The nanobody covers a surface of an ABM domain-containing protein where largely hydrophobic strands meet proline-rich loops, bordered by helices that carry charged side chains. Every structure and binding change described here is computed by a model that assesses predicted interfaces, and none is measured.

Target sequence: MDTIGFIAPLLPGKTETDRVAMTSCWRGERKEAYERSRRRLGITREAVFIQPTPNGDVAVVYWEADDVGAALKGMAASDDPFDEWFRDHVREVHGVNLEDGFPPPEQVMDFRAS

Starting nanobody, numbered sequentially rather than by an antibody scheme: QVQLQESGGGLVQAGGSLRLTCALSERIDSRYYLGWFRQPPGKEREFVASLFVRDGSTHYTDSVKGRFTISRDNAENTLYLQMNSLKTEDTAVYYCAATRLDYDFLGYNKTYWGQGTQVTVSS

Backbone model:
């Protein structure tokens, strides 16, 4: 069991686009393709929050996965149509390429009550 | 330190056209995300259109798709918004913006804004 938490600032004007896209994966028309992608990648939990800040909105992302590194690599390299759409979505709303990676956050605490 | 200056606003009849121009003070490169935003009377600033310099891709808010076109001229360091089939609800102060994508997603997106140009669409 691996975990990762990170932030991804939203470009100006892209918050609604991201909210609609994430909702479509959670409980809309992309749900089945999304779930299939995440199961294949070994991602067992994905939670996304949108946090307003004085400098713009930020997506806050949390994963639980079998292997976070493998999941990131697989997501970046996949030719699955959902994963291609997802990389394009990330490029549109965050202005980054998933393929380029990012500095890994440091985990400084992990408590689980059960 | 990018300075942006909008021009081309004014009064226009519904159904008409306007072309907004945004002059940038320095050469932009592939790291820039360029955009047009607007603030209708009594409302918050809202997204209109964007352009990624790296690949030339464009995106539009739904209410302007098919009517507005964002473009740029690299030689002139100029961003444009071509506005066709204007409607009274397009009345707003229009702002251009340039965001530098520094690959630091920890919140360091530097966005530079123009001072705005008024567009008024009469019926």
């Amino acid at each position: 069991m691996d975990t990762i938490g990170f932030i991804a600032p939203l470009l100006p004007g892209k918050t609604e686009t991201d909210r609609v896209a994430m909702t479509s994966c959670w409980r809309g028309e992309r749900k089945e393709a999304y779930e299939r992608s995440r199961r294949r990648l070994g991602i067992t939990r994905e939670a996304v929050f949108i946090q307003p800040t004085p400098n713009g909105d930020v997506a806050v992302v949390y994963w639980e996965a079998d292997d976070v590194g493998a999941a990131l690599k697989g997501m970046a390299a996949s030719d699955d149509p959902f994963d291609e759409w997802f990389r394009d979505h990330v490029r549109e709303v965050h202005g980054v390429n998933l393929e380029d990676g990012f500095p890994p956050p440091e985990q400084v605490m992990d408590f689980r009550a059960s | 330190q990018v300075q942006l200056q909008e021009s081309g606003g004014g009064l226009v009849q519904a159904g008409g056209s306007l072309r907004l121009t945004c002059a940038l003070s320095e050469r932009i490169d592939s790291r820039y995300y360029l955009g047009w935003f607007r603030q209708p009377p009594g409302k918050e600033r809202e997204f209109v259109a964007s352009l990624f310099v790296r690949d030339g891709s464009t995106h539009y808010t739904d209410s302007v798709k098919g009517r507005f076109t964002i473009s740029r001229d690299n030689a002139e360091n100029t961003l444009y918004l071509q506005m066709n089939s204007l409607k009274t609800e397009d009345t707003a102060v229009y702002y251009c913006a340039a965001t530098r994508l520094d690959y630091d997603f920890l919140g360091y997106n530097k966005t530079y804004w123009g001072q705005g140009t008024q567009v008024t669409v009469s019926s």

The first design makes Y33W in CDR1, where tyrosine rests against target Leu11, Pro12 and Lys14 and hydrogen-bonds to the Pro12 backbone. Predicted binding is essentially unchanged, so the start remains the running best. Tryptophan keeps Leu11 and Pro12 but loses Lys14 and the hydrogen bond. New salt bridges from CDR2 to target Arg91 and Asp100 may compensate.

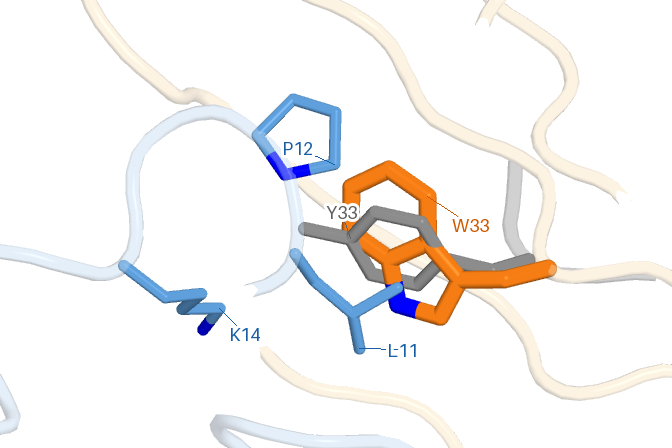
Y33W is shown with the old side chain gray, the new one orange, and target Leu11, Pro12 and Lys14 blue. Only one of the repeated predictions is pictured each time, with dashes for its possible hydrogen bonds; a bond that most other predictions lack is treated as absent in the text.

In CDR3, L106I replaces a leucine lying against target Ile7. Predicted binding is improved, and the substitution is carried forward. Isoleucine meets target Val96 and Phe102 instead, suggesting that its branching better suits this hydrophobic patch.

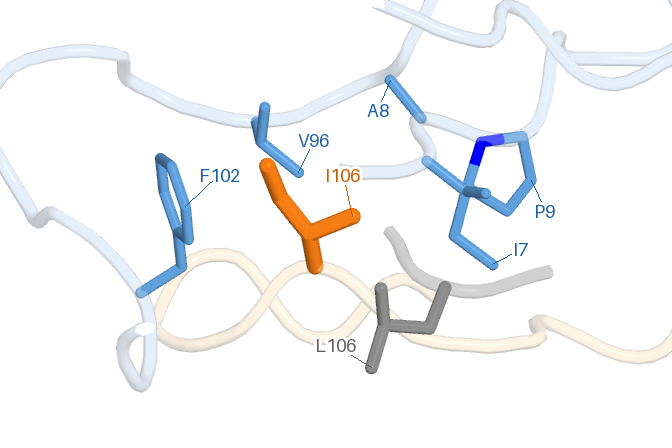
L106I appears near target Ile7, Val96 and Phe102, with the earlier binder overlaid on the new pose.

Y33V and T99F together replace the CDR1 tyrosine and a CDR3 threonine that grazes target Leu11 and Pro12. The pair greatly reduces predicted binding. No reliable pose emerges, so contacts cannot show which substitution is responsible.

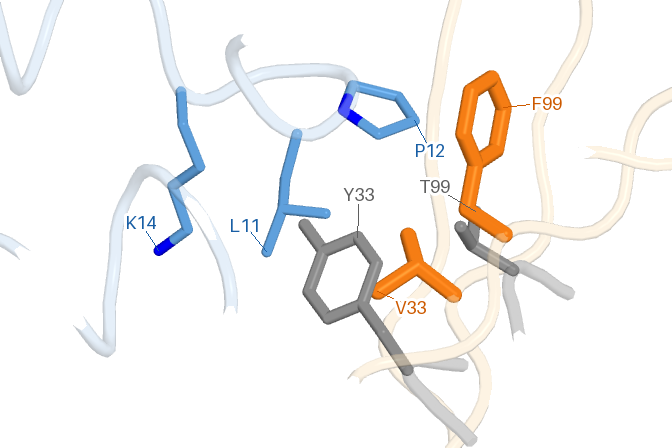
Y33V and T99F are shown with target Leu11, Pro12 and Lys14.

Y103A and Y108F alter two CDR3 tyrosines, the first touching target Gly95 and the second skimming Ile7 and Pro9. Predicted binding improves, and both join the running best. Ala103 has no stable contact, while Phe108 settles against target Pro9, Asn55 and Val58, and binder Ile106 gains target Ile7. Losing the hydroxyl may let ring 108 bury more easily, though neither substitution is tested alone.

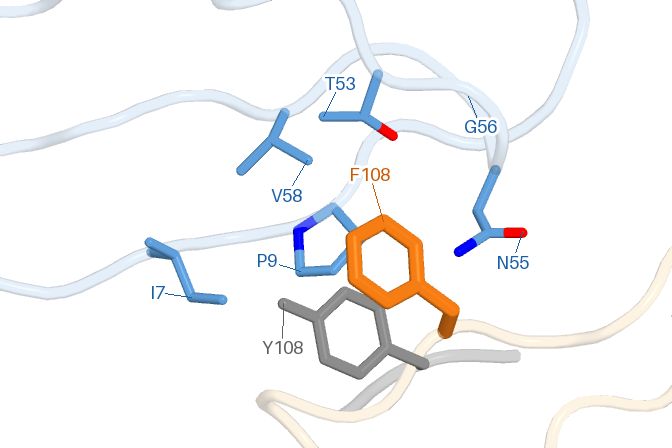
Y108F sits among target Pro9, Asn55 and Val58.

Y33F removes the hydroxyl that bonds to target Pro12, while I106V shortens the side chain on target Ile7. Here predicted binding is reduced. Phe33 retains target Leu11 and Lys14 but loses Pro12, and Val106 still reaches Ile7. Either the looser hold on the loop or valine's smaller surface could account for this.

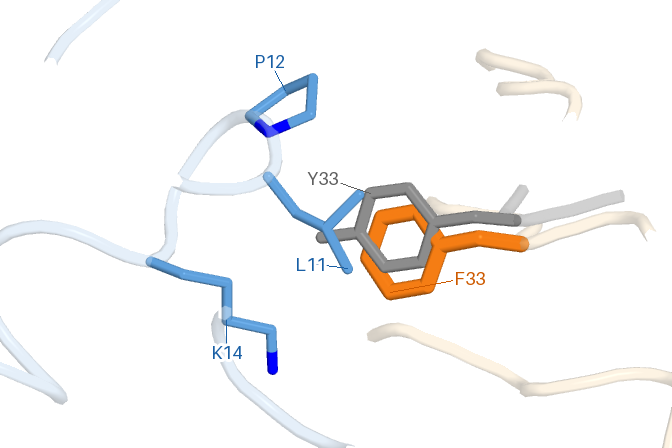
Y33F is drawn beside target Leu11, Pro12 and Lys14.

Y33E and H59R put charges in place of the tyrosine on target Leu11, Pro12 and Lys14 and a CDR2 histidine on target Glu92. Predicted binding is sharply reduced, and the binder cannot be placed with confidence. Burying glutamate against leucine and proline is plausibly costly, but the arginine may also contribute.

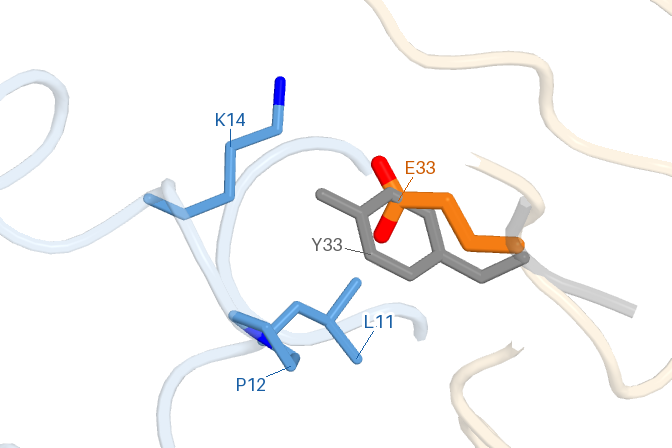
Y33E is overlaid on the earlier pose, beside target Leu11, Pro12 and Lys14.

T111W enlarges a CDR3 threonine that contacts target Pro12. The result is a large reduction in predicted binding, with no dependable pose. Binder Tyr33 and Phe37 already flank that proline, so there may be no room for an indole.

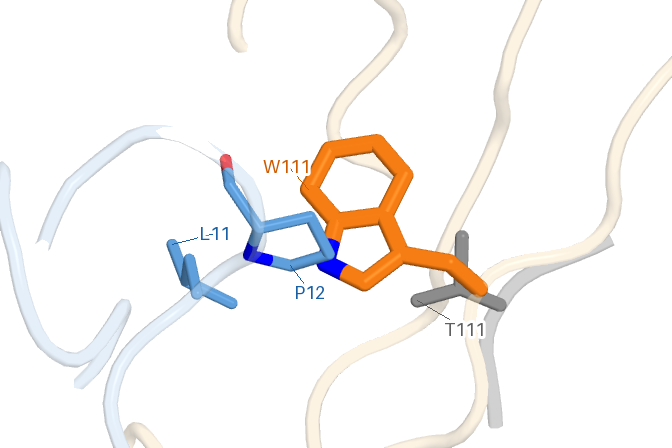
T111W is superimposed on the earlier pose, near target Leu11 and Pro12.

F52L changes a CDR2 ring on target Leu11 and Glu92, and F105H a CDR3 ring on target Phe6, Ala8, Val96 and Phe102. Together they reduce predicted binding. Leu52 shifts to target Arg91 and Gly95, His105 finds no lasting partner, and binder Phe108 loses its packing, despite gains elsewhere. Histidine is probably too polar for this patch, although its effect is not isolated.

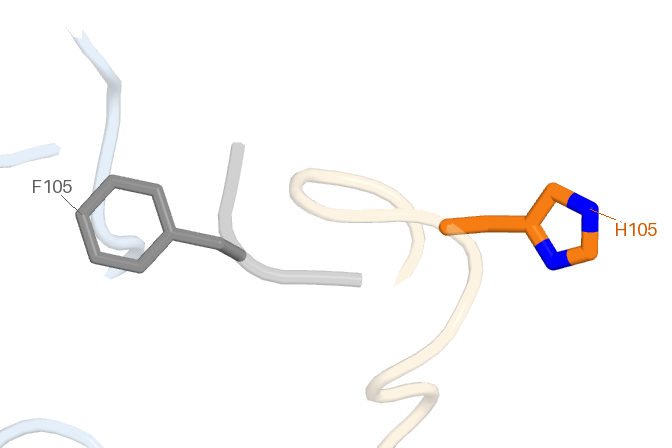
F105H is shown with the earlier binder laid onto the new pose.

Y33M puts a flexible chain where the ring meets target Leu11, Pro12 and Lys14. Predicted binding is greatly reduced. Methionine holds only Leu11, and contacts with target Gly13, Phe6 and Ile7 disappear elsewhere. Hydrophobicity alone seems unable to replace a broad, rigid ring.

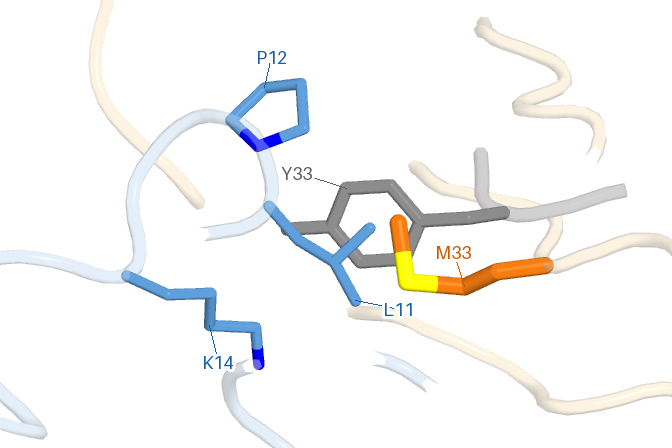
Y33M appears with target Leu11, Pro12 and Lys14.

I106Y and G107I add bulk to neighbors that respectively contact target Ile7 and brush Pro9. This leaves predicted binding about level, and neither is kept. Tyr106 trades Ile7 for target Pro103 while Ile107 still only brushes Pro9, apparently an even exchange.

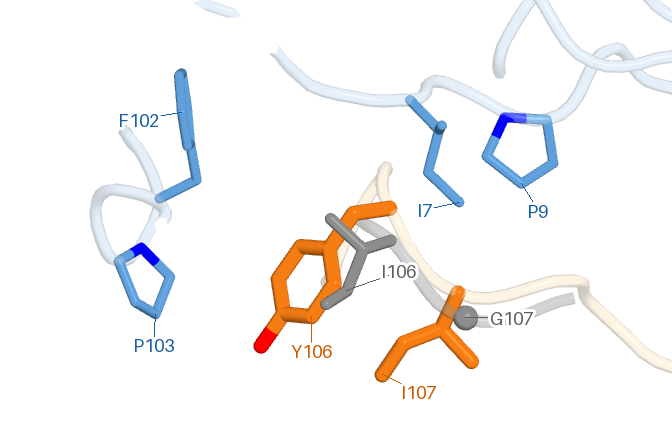
I106Y and G107I are drawn near target Ile7, Pro9 and Pro103.

Y33S leaves a hydroxyl but removes the ring covering target Leu11, Pro12 and Lys14. A steep reduction in predicted binding follows. Serine scarcely reaches Leu11, and binder Ser50 loses its hydrogen bond to Lys14. New contacts elsewhere, including a salt bridge to target Asp100, appear insufficient to offset the missing ring.

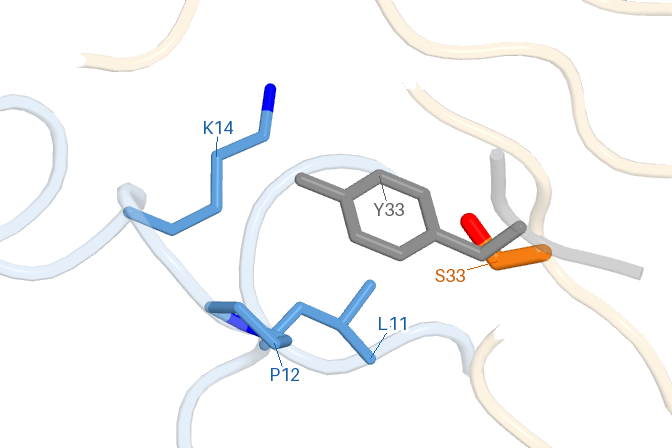
Y33S is shown beside target Leu11, Pro12 and Lys14.

G56D changes a CDR2 glycine with no consistent target contact, and I106F the isoleucine on target Ile7. Predicted binding is improved, making this design the running best. Phe106 spans target Phe6, Ile7, Phe102 and Pro105, while binder Phe105 gives up target Phe6 and Ala8, and binder Leu101 leaves target Gly95. Asp56 stays unengaged, so the wider aromatic packing is the likelier cause, though the pair is never separated.

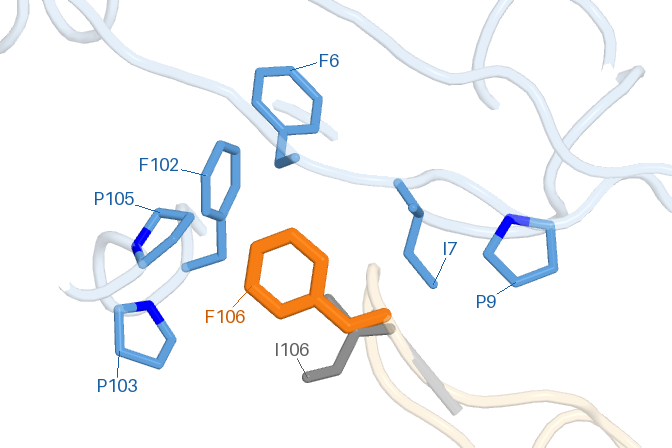
I106F lies among target Phe6, Ile7, Phe102 and Pro105.

R54S replaces a CDR2 arginine close to the like charge of target Arg91. Predicted binding is effectively unchanged, and the running best keeps arginine. Serine hydrogen-bonds to Arg91, and the contacts do not explain why exchanging repulsion for this bond brings no gain.

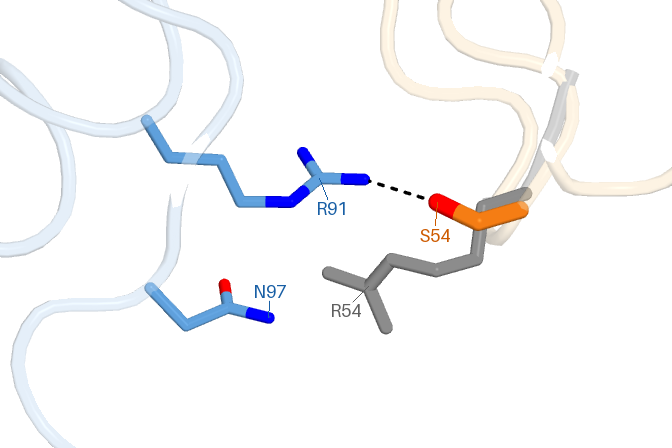
R54S is drawn with target Arg91 and Asn97.

Y33W returns at the Pro12 loop of the target, now with F105P, which replaces a ring against target Val90, Val96, Leu98 and Phe102. The combination reduces predicted binding. Trp33 again holds target Leu11 and Pro12, but the binder's new proline reaches only Phe102. Since Y33W alone is neutral in the starting design, lost packing at 105 is the more likely cause.

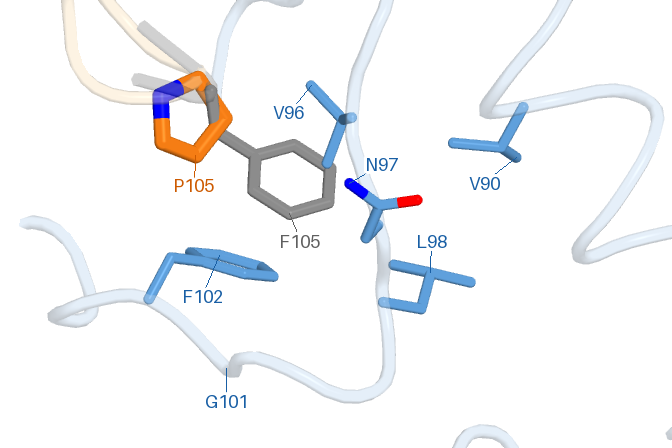
F105P appears near target Val90, Val96, Leu98 and Phe102.

Another design pairs Y33W with G107R, changing the tyrosine bonded to target Pro12 and the glycine grazing target Pro9. Predicted binding is reduced. Trp33 loses that bond and target Lys14, while Arg107 remains at the fringe of Pro9. An unpaired charge near hydrophobic surface may be costly, or tryptophan may fit this background less well.

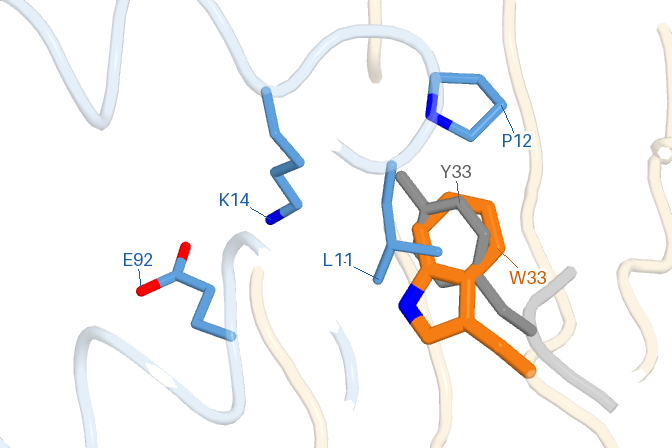
Y33W is shown with target Leu11, Pro12, Lys14 and Glu92.

F105L and F108S remove two rings, one on target Val90, Val96, Leu98 and Phe102, the other on target Pro9, Asn55 and Val58. This design shows reduced predicted binding. Leu105 still contacts target Ala8, His94, Val96 and Phe102, whereas Ser108 has no persistent partner, which points tentatively to position 108.

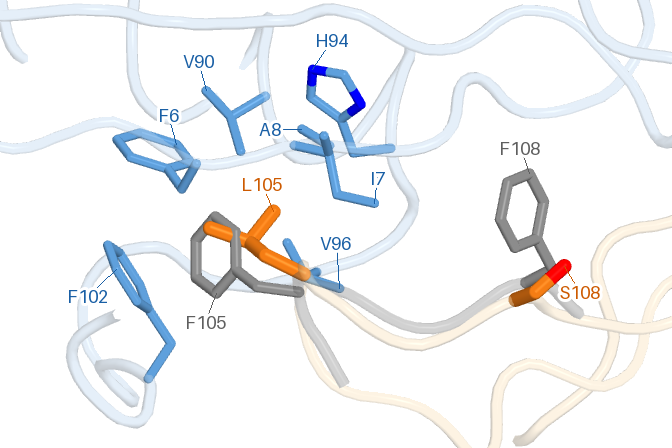
F105L and F108S are drawn with target Ala8, Val90, Val96 and Phe102.

F52L and F106G replace the ring on target Leu11 and Glu92 and the ring on target Phe6, Ile7, Phe102 and Pro105. Predicted binding is reduced. Leu52 moves to target Arg91, and Gly106 only skims Ile7 and Pro9. Vacating the hydrophobic patch probably matters, but F52L may share the cost.

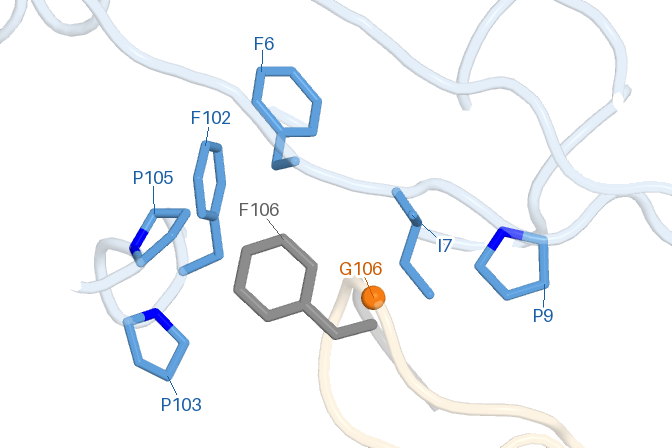
F106G is shown near target Phe6, Ile7, Phe102 and Pro105.

The best design overall carries G56D, Y103A, L106F and Y108F. Its predicted binding is greatly improved over the start, and its interface is modelled with moderate confidence.

Final sequence: QVQLQESGGGLVQAGGSLRLTCALSERIDSRYYLGWFRQPPGKEREFVASLFVRDDSTHYTDSVKGRFTISRDNAENTLYLQMNSLKTEDTAVYYCAATRLDADFFGFNKTYWGQGTQVTVSS

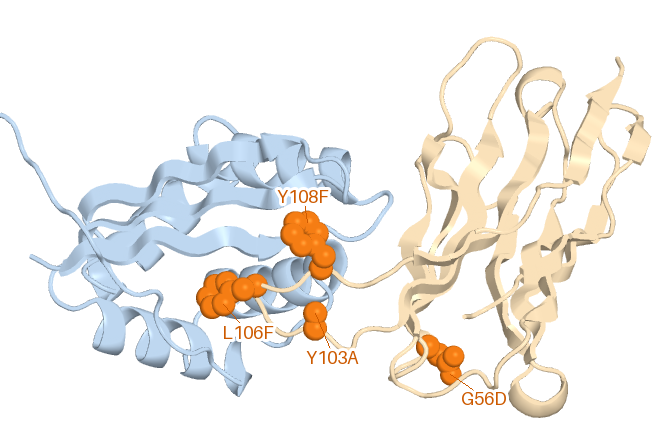
The final complex shows the target in pale blue and the binder in pale orange, with side chains that differ from the start as orange spheres.

The predictions favor three phenylalanines in the binder's CDR3: position 105 against target Val90, Val96, Leu98 and Phe102, position 106 across target Phe6, Ile7, Phe102 and Pro105, and position 108 on target Pro9, Asn55 and Val58. They also favor a large aromatic at binder position 33 over target Leu11 and Pro12, with tyrosine the safest choice and tryptophan tolerated in the starting design. Around it, the best design retains binder Phe37, Phe47, Ser50, Phe52, His59 and a compact Thr111.

The clearest things to avoid are a small or flexible side chain at binder position 33 and tryptophan at 111. On the weaker evidence of paired substitutions, the predictions also disfavor glutamate at 33, arginine at 107, and removing the phenyl rings at 52, 105, 106 or 108.